# Substitutions in a minibinder against a Reinekea thalattae protein-tyrosine-phosphatase

The target was a protein-tyrosine-phosphatase from Reinekea thalattae.

Target sequence: MMKVLFVCLGNICRSPTAEAVLRQKLEQQSIHSVEVDSAGTAGYHIGNPPDERAIAAGKAKGYALSSLSARQLNVEDFNEFDLILAMDEANLRDIHHIQPKGSLATVAMASSFSEQSFINVADPYYGDAQGFYDVIQQCESIALGIIEHYKQDASR

Starting binder sequence: QRYFSEAMSAFMRVAFRNDDVDEAVEAAERVLRRSGVRGAQRPFVMYRLGRAYRRWRRRRERRRQ

Predicted complex (target, then binder):
């Protein structure tokens, strides 16, 4: 069982989109041995559903976000998850700041799994609707890369 | 594939000697950097190492009980 956690700032736009996209792709391929979750580095939105714009863009592309609820990254996540994936470089720094000594969770940029050249999944919060679709496209590329490497590992 | 075996050996040597996971991780990462491992391969190799280490620790703890 591999456990994947996506992390952004507020856990209402980017990381819940990444979670929903990967979950849907795993279901489409009947992969049941990977679990996915998301969290925020800040607590501003704890308990709230994803941003309505993220929900709408997700629905338009076939991804279900509306049942998700924001939560904050905590030290126990480093014992629970195998991969903790930052949506942007600021998120990565914040994750490392919280990371306890001796944890075995692997912390990396989510974009490291994408074949595309972007480094950050930019925060769409203050932008237009296109930003939410751009996040979805980037998350799809990330999810495919995660699945590709998972399948290569499982086939050995 | 050679880099995985080298990284595992480096990891386990440090972990066995002083049980310092952070130092063991750094030793394995140094092997990966030296071997030119990039992109998604690095985090996935480290995931595999962590899984193998946890299995090894569980077996060792059972034998000691």
């Amino acid at each position: 069982m591999m456990k994947v956690l996506f992390v952004c700032l507020g856990n209402i736009c980017r990381s819940p989109t990444a979670e929903a996209v990967l979950r849907q792709k795993l279901e489409q391929q009947s992969i049941h041995s990977v679990e996915v979750d998301s969290a925020g580095t800040a607590g501003y939105h704890i308990g709230n559903p994803p941003d309505e714009r993220a929900i709408a863009a997700g629905k338009a592309k076939g991804y279900a976000l509306s049942s998700l609820s924001a939560r904050q990254l905590n030290v126990e996540d480093f014992n629970e998850f195998d991969l903790i994936l930052a949506m942007d470089e600021a998120n990565l720094r914040d994750i490392h700041h919280i990371q306890p000594k001796g944890s075995l969770a692997t912390v990396a940029m989510a974009s490291s799994f994408s074949e595309q050249s972007f480094i950050n999944v930019a925060d769409p919060y203050y932008g237009d609707a296109q930003g939410f679709y751009d996040v979805i496209q980037q998350c799809e590329s990330i999810a495919l890369g995660i699945i590709e490497h998972y399948k290569q590992d499982a086939s050995r | 594939q050679r880099y995985f075996s080298e990284a595992m050996s480096a990891f386990m040597r440090v972990a066995f000697r002083n049980d310092d996971v952070d130092e063991a991780v750094e030793a394995a990462e140094r092997v990966l950097r030296r071997s030119g491992v990039r992109g998604a391969q690095r985090p996935f190799v480290m995931y595999r190492l962590g899984r193998a280490y946890r299995r090894w620790r569980r077996r060792r703890e059972r034998r000691r009980q």

All structures and effects on binding were computed, not measured.

Step 1. P43V replaced a proline in the binder's third helix that packed against target Ala108 and Phe113. Introduced into the starting design, it produced a large predicted gain in binding. Val43 touched the same two residues, so the contacts alone did not explain the gain; valine may fit this nonpolar patch better, and it restores a backbone NH to the helix. This variant became the reference, the design on which further substitutions were made and judged.

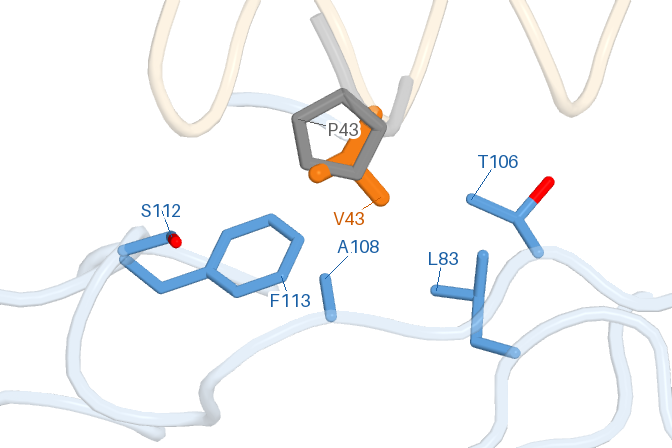
P43V near target Ala108 and Phe113, with the old side chain in gray, the new one in orange and target residues in blue. The close-ups each come from a single predicted structure, whose polar contacts are dashed; only those that persist from model to model count as bonds in the text.

Step 2. Y47I replaced a third-helix tyrosine that lay against target Met2 and Asp82. Under this substitution, predicted binding was worse. Ile47 touched target Leu83 instead, while binder Arg51 gained a salt bridge to target Asp82 and a hydrogen bond to the backbone of target Met1. These additions apparently did not make up for the broad ring, and Tyr47 was kept.

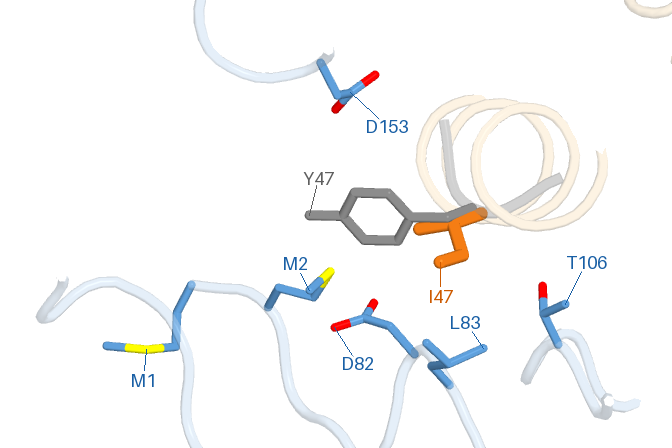
Y47I with target Met2, Asp82 and Leu83.

Step 3. R48W and Y53F were made together in the third helix. Binder Arg48 had packed and formed a salt bridge with target Asp153, close to the like-charged target Arg156, and binder Tyr53 had rested on target Leu104. With both changes, the binder was predicted to bind less avidly. Trp48 packed and hydrogen-bonded with Asp153, and Phe53 stayed on Leu104. The lost charge pair was a plausible cause, but the substitutions were not separated, and neither was retained.

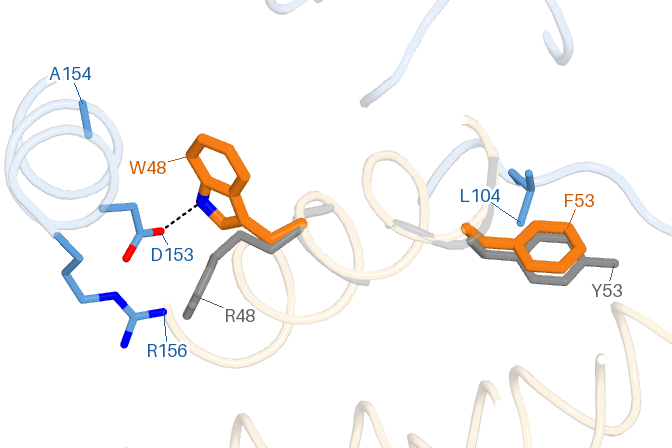
R48W and Y53F with target Leu104, Asp153 and Arg156.

Step 4. Y47L put leucine in place of the binder tyrosine touching target Met2 and Asp82. When it was modeled, the complex was strongly destabilized. Leu47 reached only Asp82, to which binder Arg51 also formed a salt bridge. Like isoleucine, leucine lost Met2, suggesting that a shorter aliphatic side chain could not span this surface. The reference was unchanged.

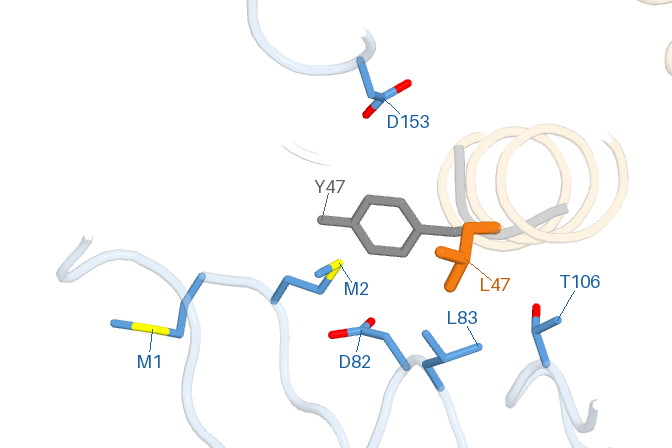
Y47L with target Met2 and Asp82.

Step 5. Q1F and D22A were combined. The binder's N-terminal Gln1 had only grazed target Arg156, whereas Asp22, in its second helix, had packed against target Lys101 and hydrogen-bonded to the backbone of target Gly102. Predicted binding deteriorated sharply. Phe1 found no lasting partner and Ala22 only brushed Gly102, although binder Met46 gained contact with target Thr106. Loss of the aspartate's hold on this target loop was the likelier cause, though it was not isolated. Both substitutions were dropped.

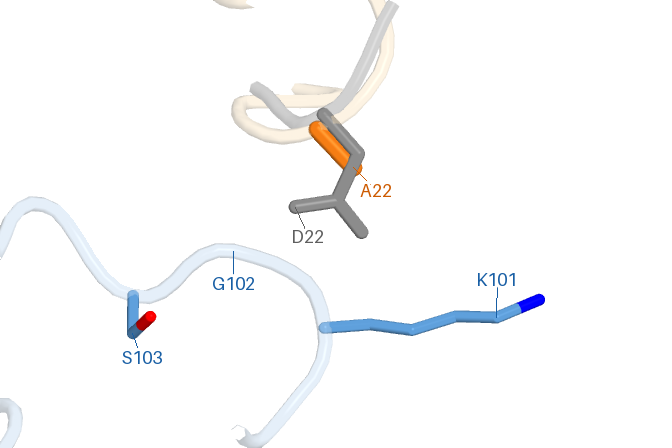
D22A with target Lys101 and Gly102.

Step 6. R48T removed the binder arginine paired with target Asp153 and lying near target Arg156. It likely made the design a looser binder than the reference. Thr48 scarcely reached Asp153. Together with step 3, this suggested that the salt bridge was worth more than relief from the neighboring positive charge, and Arg48 stayed.

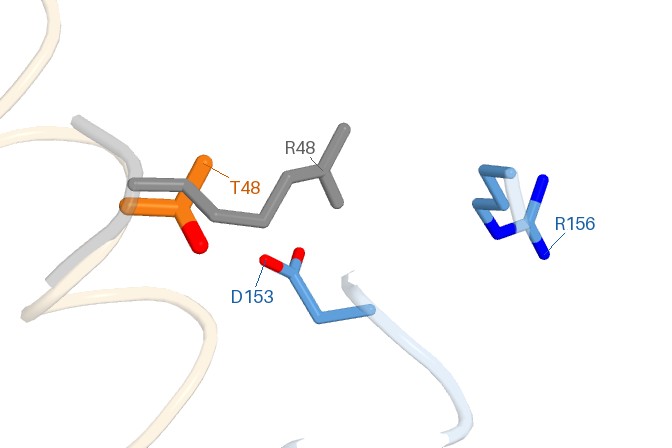
R48T with target Asp153 and Arg156.

Step 7. V43I and F44R altered adjacent binder residues. Val43 had packed against target Ala108 and Phe113, and Phe44 against target Met2, Phe113, His149, Tyr150 and Asp153. Introduced into the reference, the pair produced a large predicted loss in binding. The variant could not be placed reliably on the target, so no new contacts could be assigned. A charge in the largely nonpolar site of Phe44 would be costly, but the extra bulk of isoleucine may also have contributed. The pair was discarded.

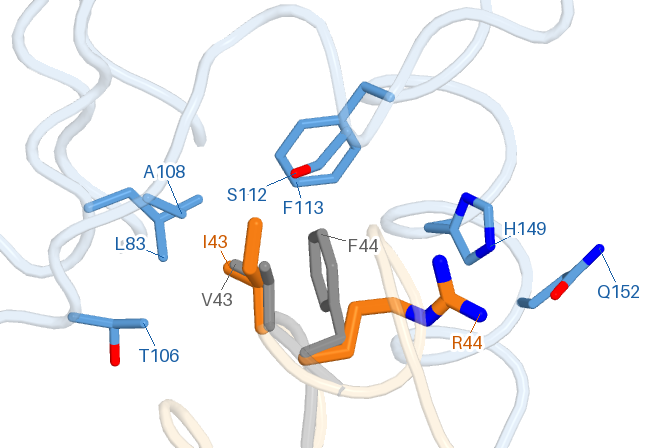
V43I and F44R, laid onto the earlier design's pose, with target Ala108, Phe113 and His149.

Step 8. V43E exchanged the binder valine on target Ala108 and Phe113 for glutamate. Under this substitution, predicted binding was far worse. Again no dependable binding geometry emerged. A carboxylate would probably have to shed water against this nonpolar patch with little in return, and Val43 was retained.

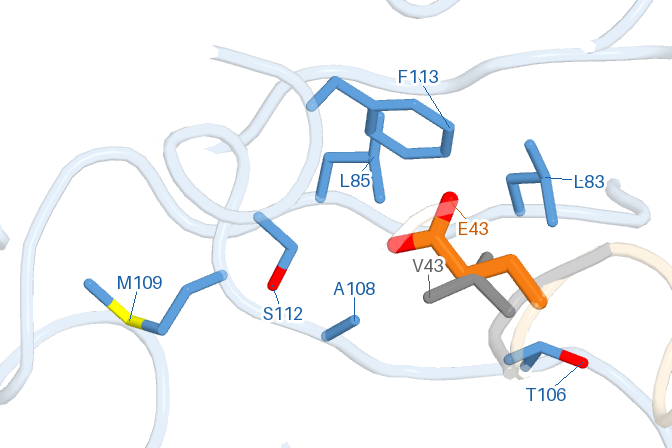
V43E, laid onto the earlier design's pose, with target Ala108 and Phe113.

Step 9. Y47G and R54N were made together. Binder Tyr47 had covered target Met2 and Asp82, and binder Arg54, farther along the third helix, had formed a salt bridge with Asp82 and packed against target Leu104. With both changes, the binder was expected to bind much less avidly. Gly47 made a backbone hydrogen bond to target Thr106, and Asn54 kept only the Leu104 contact. Binder Gln1, Phe11 and Arg51 gained contacts with target Arg156, Leu104 and Met1, respectively, while binder Asp22 left target Lys101. Removal of the ring, the salt bridge or both probably outweighed these gains, and the reference stood.

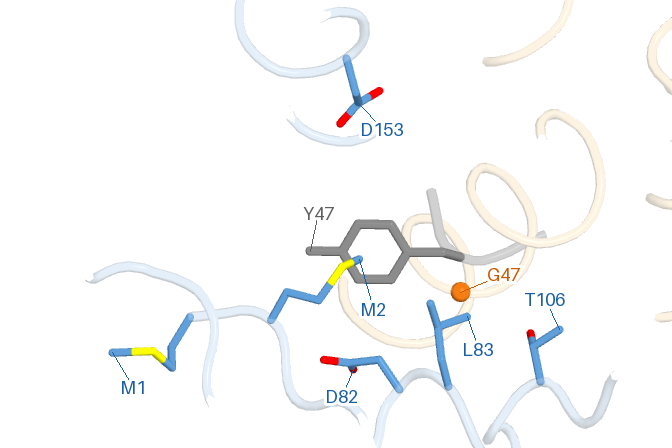
Y47G with target Met2, Asp82 and Thr106.

Step 10. G50H added a side chain in the binder's third helix, where glycine had made only marginal contact with target Leu104. When it was modeled, the complex was stabilized. His50 packed against target Leu104 and Thr106, and hydrogen-bonded to the backbone of the former and to the latter. The imidazole appeared to fill unused space while satisfying nearby polar groups; replacing glycine may also have steadied the helix. This variant became the reference.

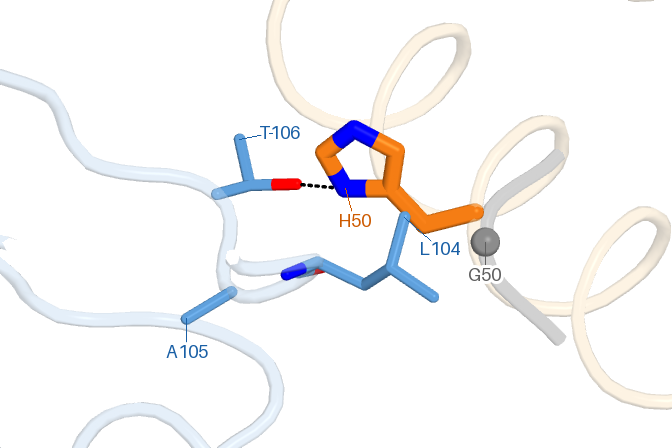
G50H with target Leu104 and Thr106.

Step 11. Y47I was tried in the new reference, where binder Tyr47 touched target Leu83 as well as Met2 and Asp82. Predicted binding deteriorated markedly. Ile47 kept only Leu83. Binder Arg51 again engaged target Met1 and Asp82, this time giving up a salt bridge to target Asp153, and binder Val43 lost target Ala108. The ring thus seemed to support neighboring contacts as well as its own, and the substitution was rejected.

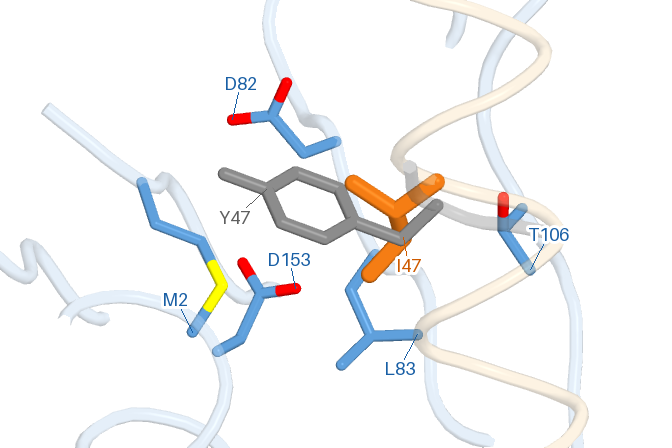
Y47I with target Met2, Asp82, Leu83 and Asp153.

Step 12. Y47F removed just the hydroxyl from the binder ring lying on target Met2, Asp82 and Leu83. It likely made the design a looser binder than the reference. Phe47 preserved all of these contacts, which therefore did not explain the loss. The hydroxyl may suit the polar surroundings of Asp82, although no hydrogen bond was identified. Tyr47 was kept.

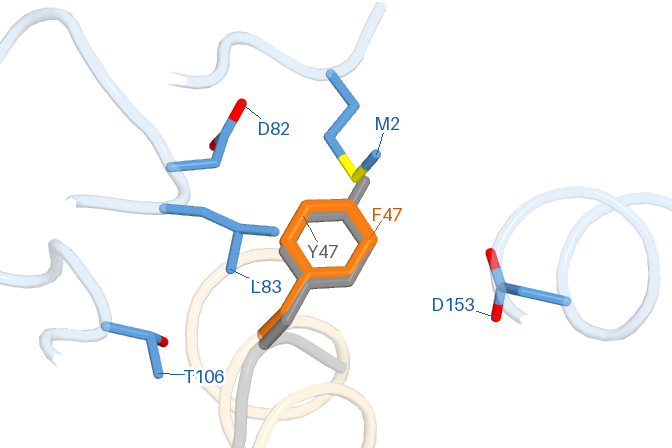
Y47F with target Met2, Asp82 and Leu83.

Step 13. D22T replaced the binder aspartate that engaged target Lys101 and the backbone of target Gly102. Introduced into the reference, it produced a predicted loss in binding. Thr22 kept the hydrogen bond to Gly102 but no longer packed against Lys101. The hydrogen bond alone thus appeared insufficient, and a negative charge beside the lysine probably helped. The substitution was not carried forward.

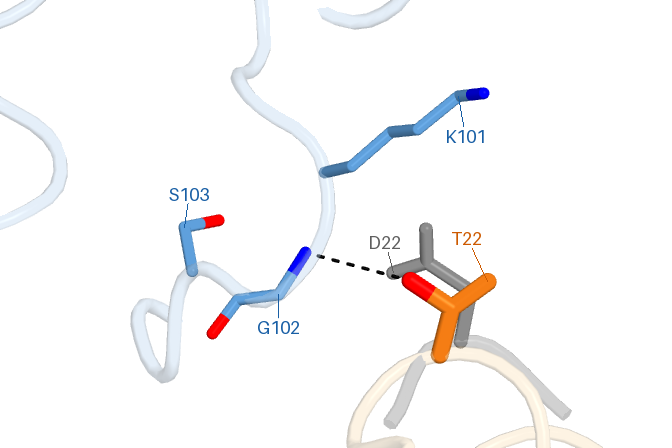
D22T with target Lys101 and Gly102.

Step 14. D22K was combined with Q41Y. Binder Asp22 had held target Lys101 and Gly102, while binder Gln41, in the third helix, had lightly touched target His149. Under the pair, predicted binding was much worse. Lys22 made no persistent contact, Tyr41 only skimmed His149 and target Arg156, and binder Arg48 lost its packing against Arg156. Repulsion between Lys22 and Lys101 would agree with the other results at position 22, but a contribution from Tyr41 could not be excluded. Neither was adopted.

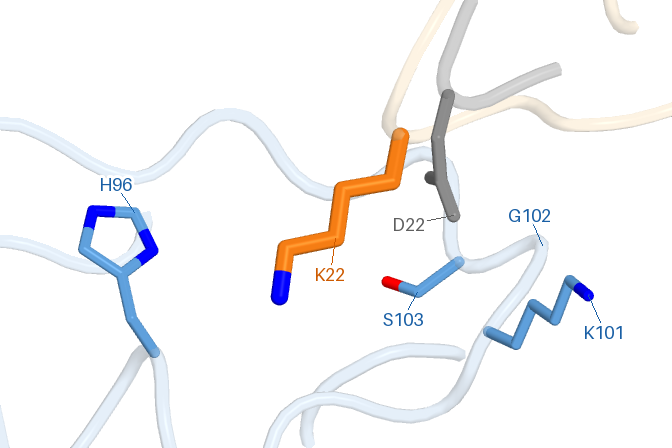
D22K with target Lys101 and Gly102.

Step 15. A40Q enlarged a binder residue early in the third helix. Ala40 had formed a backbone-to-backbone hydrogen bond with target Ser112 and packed against target Phe113 and His149. With glutamine, the binder was predicted to bind far less avidly. Gln40 kept these contacts and added hydrogen bonds to His149 and the Phe113 backbone, so the contacts did not account for the result. Crowding, or the cost of burying an amide, may have been responsible. The reference was unchanged.

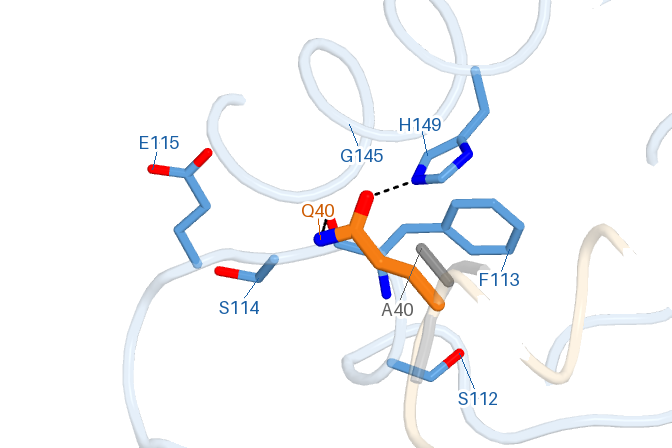
A40Q with target Ser112, Phe113 and His149.

Step 16. F44L replaced the binder ring that contacted target Met2, Phe113, His149, Tyr150 and Asp153. When it was modeled, the complex was destabilized. Leu44 retained only Phe113 and His149; binder Arg48 also lost its packing against target Arg156, and binder Arg51 its salt bridge to Asp153. Leucine was nonpolar but apparently too small for the site, and Phe44 stayed.

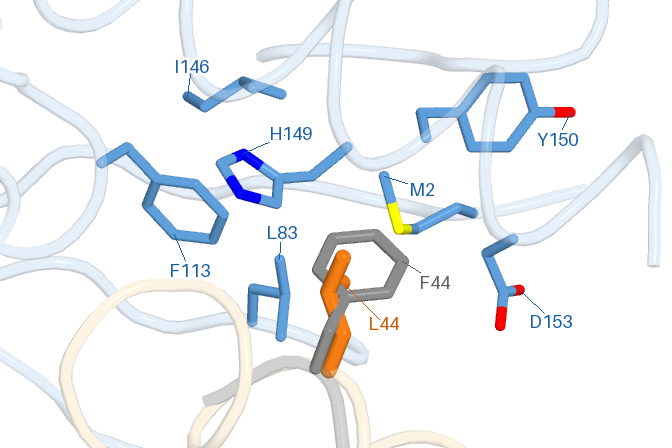
F44L with target Met2, Phe113, His149, Tyr150 and Asp153.

Step 17. A40G and L49I were made together in the third helix. Binder Ala40 had hydrogen-bonded through its backbone to target Ser112 and packed against target Phe113 and His149, whereas binder Leu49 had no regular contact with the target. Predicted binding improved. Gly40 kept the hydrogen bond but lost the packing, Ile49 remained off the interface, and binder Gln41 gained a backbone hydrogen bond to His149. Removing the methyl group may have allowed a closer backbone approach, consistent with step 15, but an indirect effect of Ile49 was not ruled out. Both substitutions were retained.

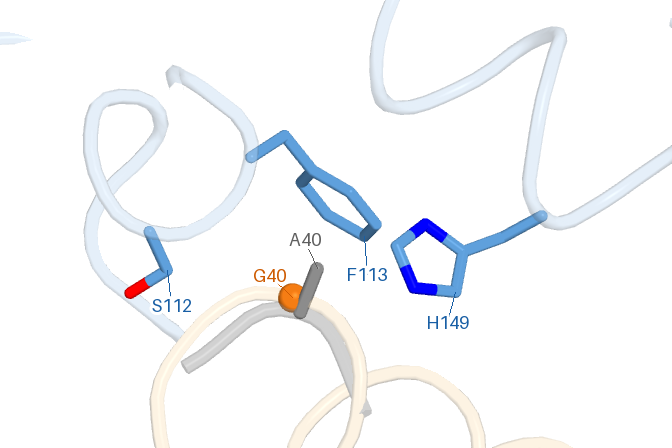
A40G with target Ser112, Phe113 and His149.

The best design carried A40G, P43V, L49I and G50H. It was predicted to bind far better than the starting design, and its interface was modeled with confidence.

Final binder sequence: QRYFSEAMSAFMRVAFRNDDVDEAVEAAERVLRRSGVRGGQRVFVMYRIHRAYRRWRRRRERRRQ

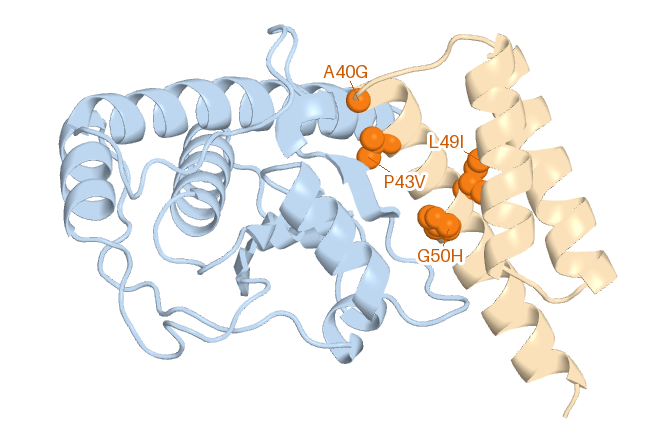
The final complex, with the target in pale blue, the binder in pale orange and side chains that differ from the start as orange spheres.

Overall, the predictions favored a binder whose third helix carried most of the interface. They favored valine at position 43 against target Ala108 and Phe113, phenylalanine at 44 in the site lined by target Met2, Phe113, His149 and Tyr150, and tyrosine at 47 across target Met2, Asp82 and Leu83. Histidine at 50 supplied both packing and hydrogen bonding at target Leu104 and Thr106. Position 40 appeared to need a very small residue, with its backbone bonded to target Ser112.

Around this core, the preferred design had complementary charges: binder Arg48 and Arg51 paired with target Asp153, binder Arg54 with target Asp82, and binder Asp22 with target Lys101. Binder Val21 and Tyr53 packed against target Leu104, although neither was varied alone. The predictions argued against glutamine at 40, glutamate at 43, aliphatic replacements for the rings at 44 and 47, removal of the Tyr47 hydroxyl, and loss of the charges at 22 and 48. Arginine at 44 and lysine at 22 were also disfavored, though each was tested only alongside another substitution.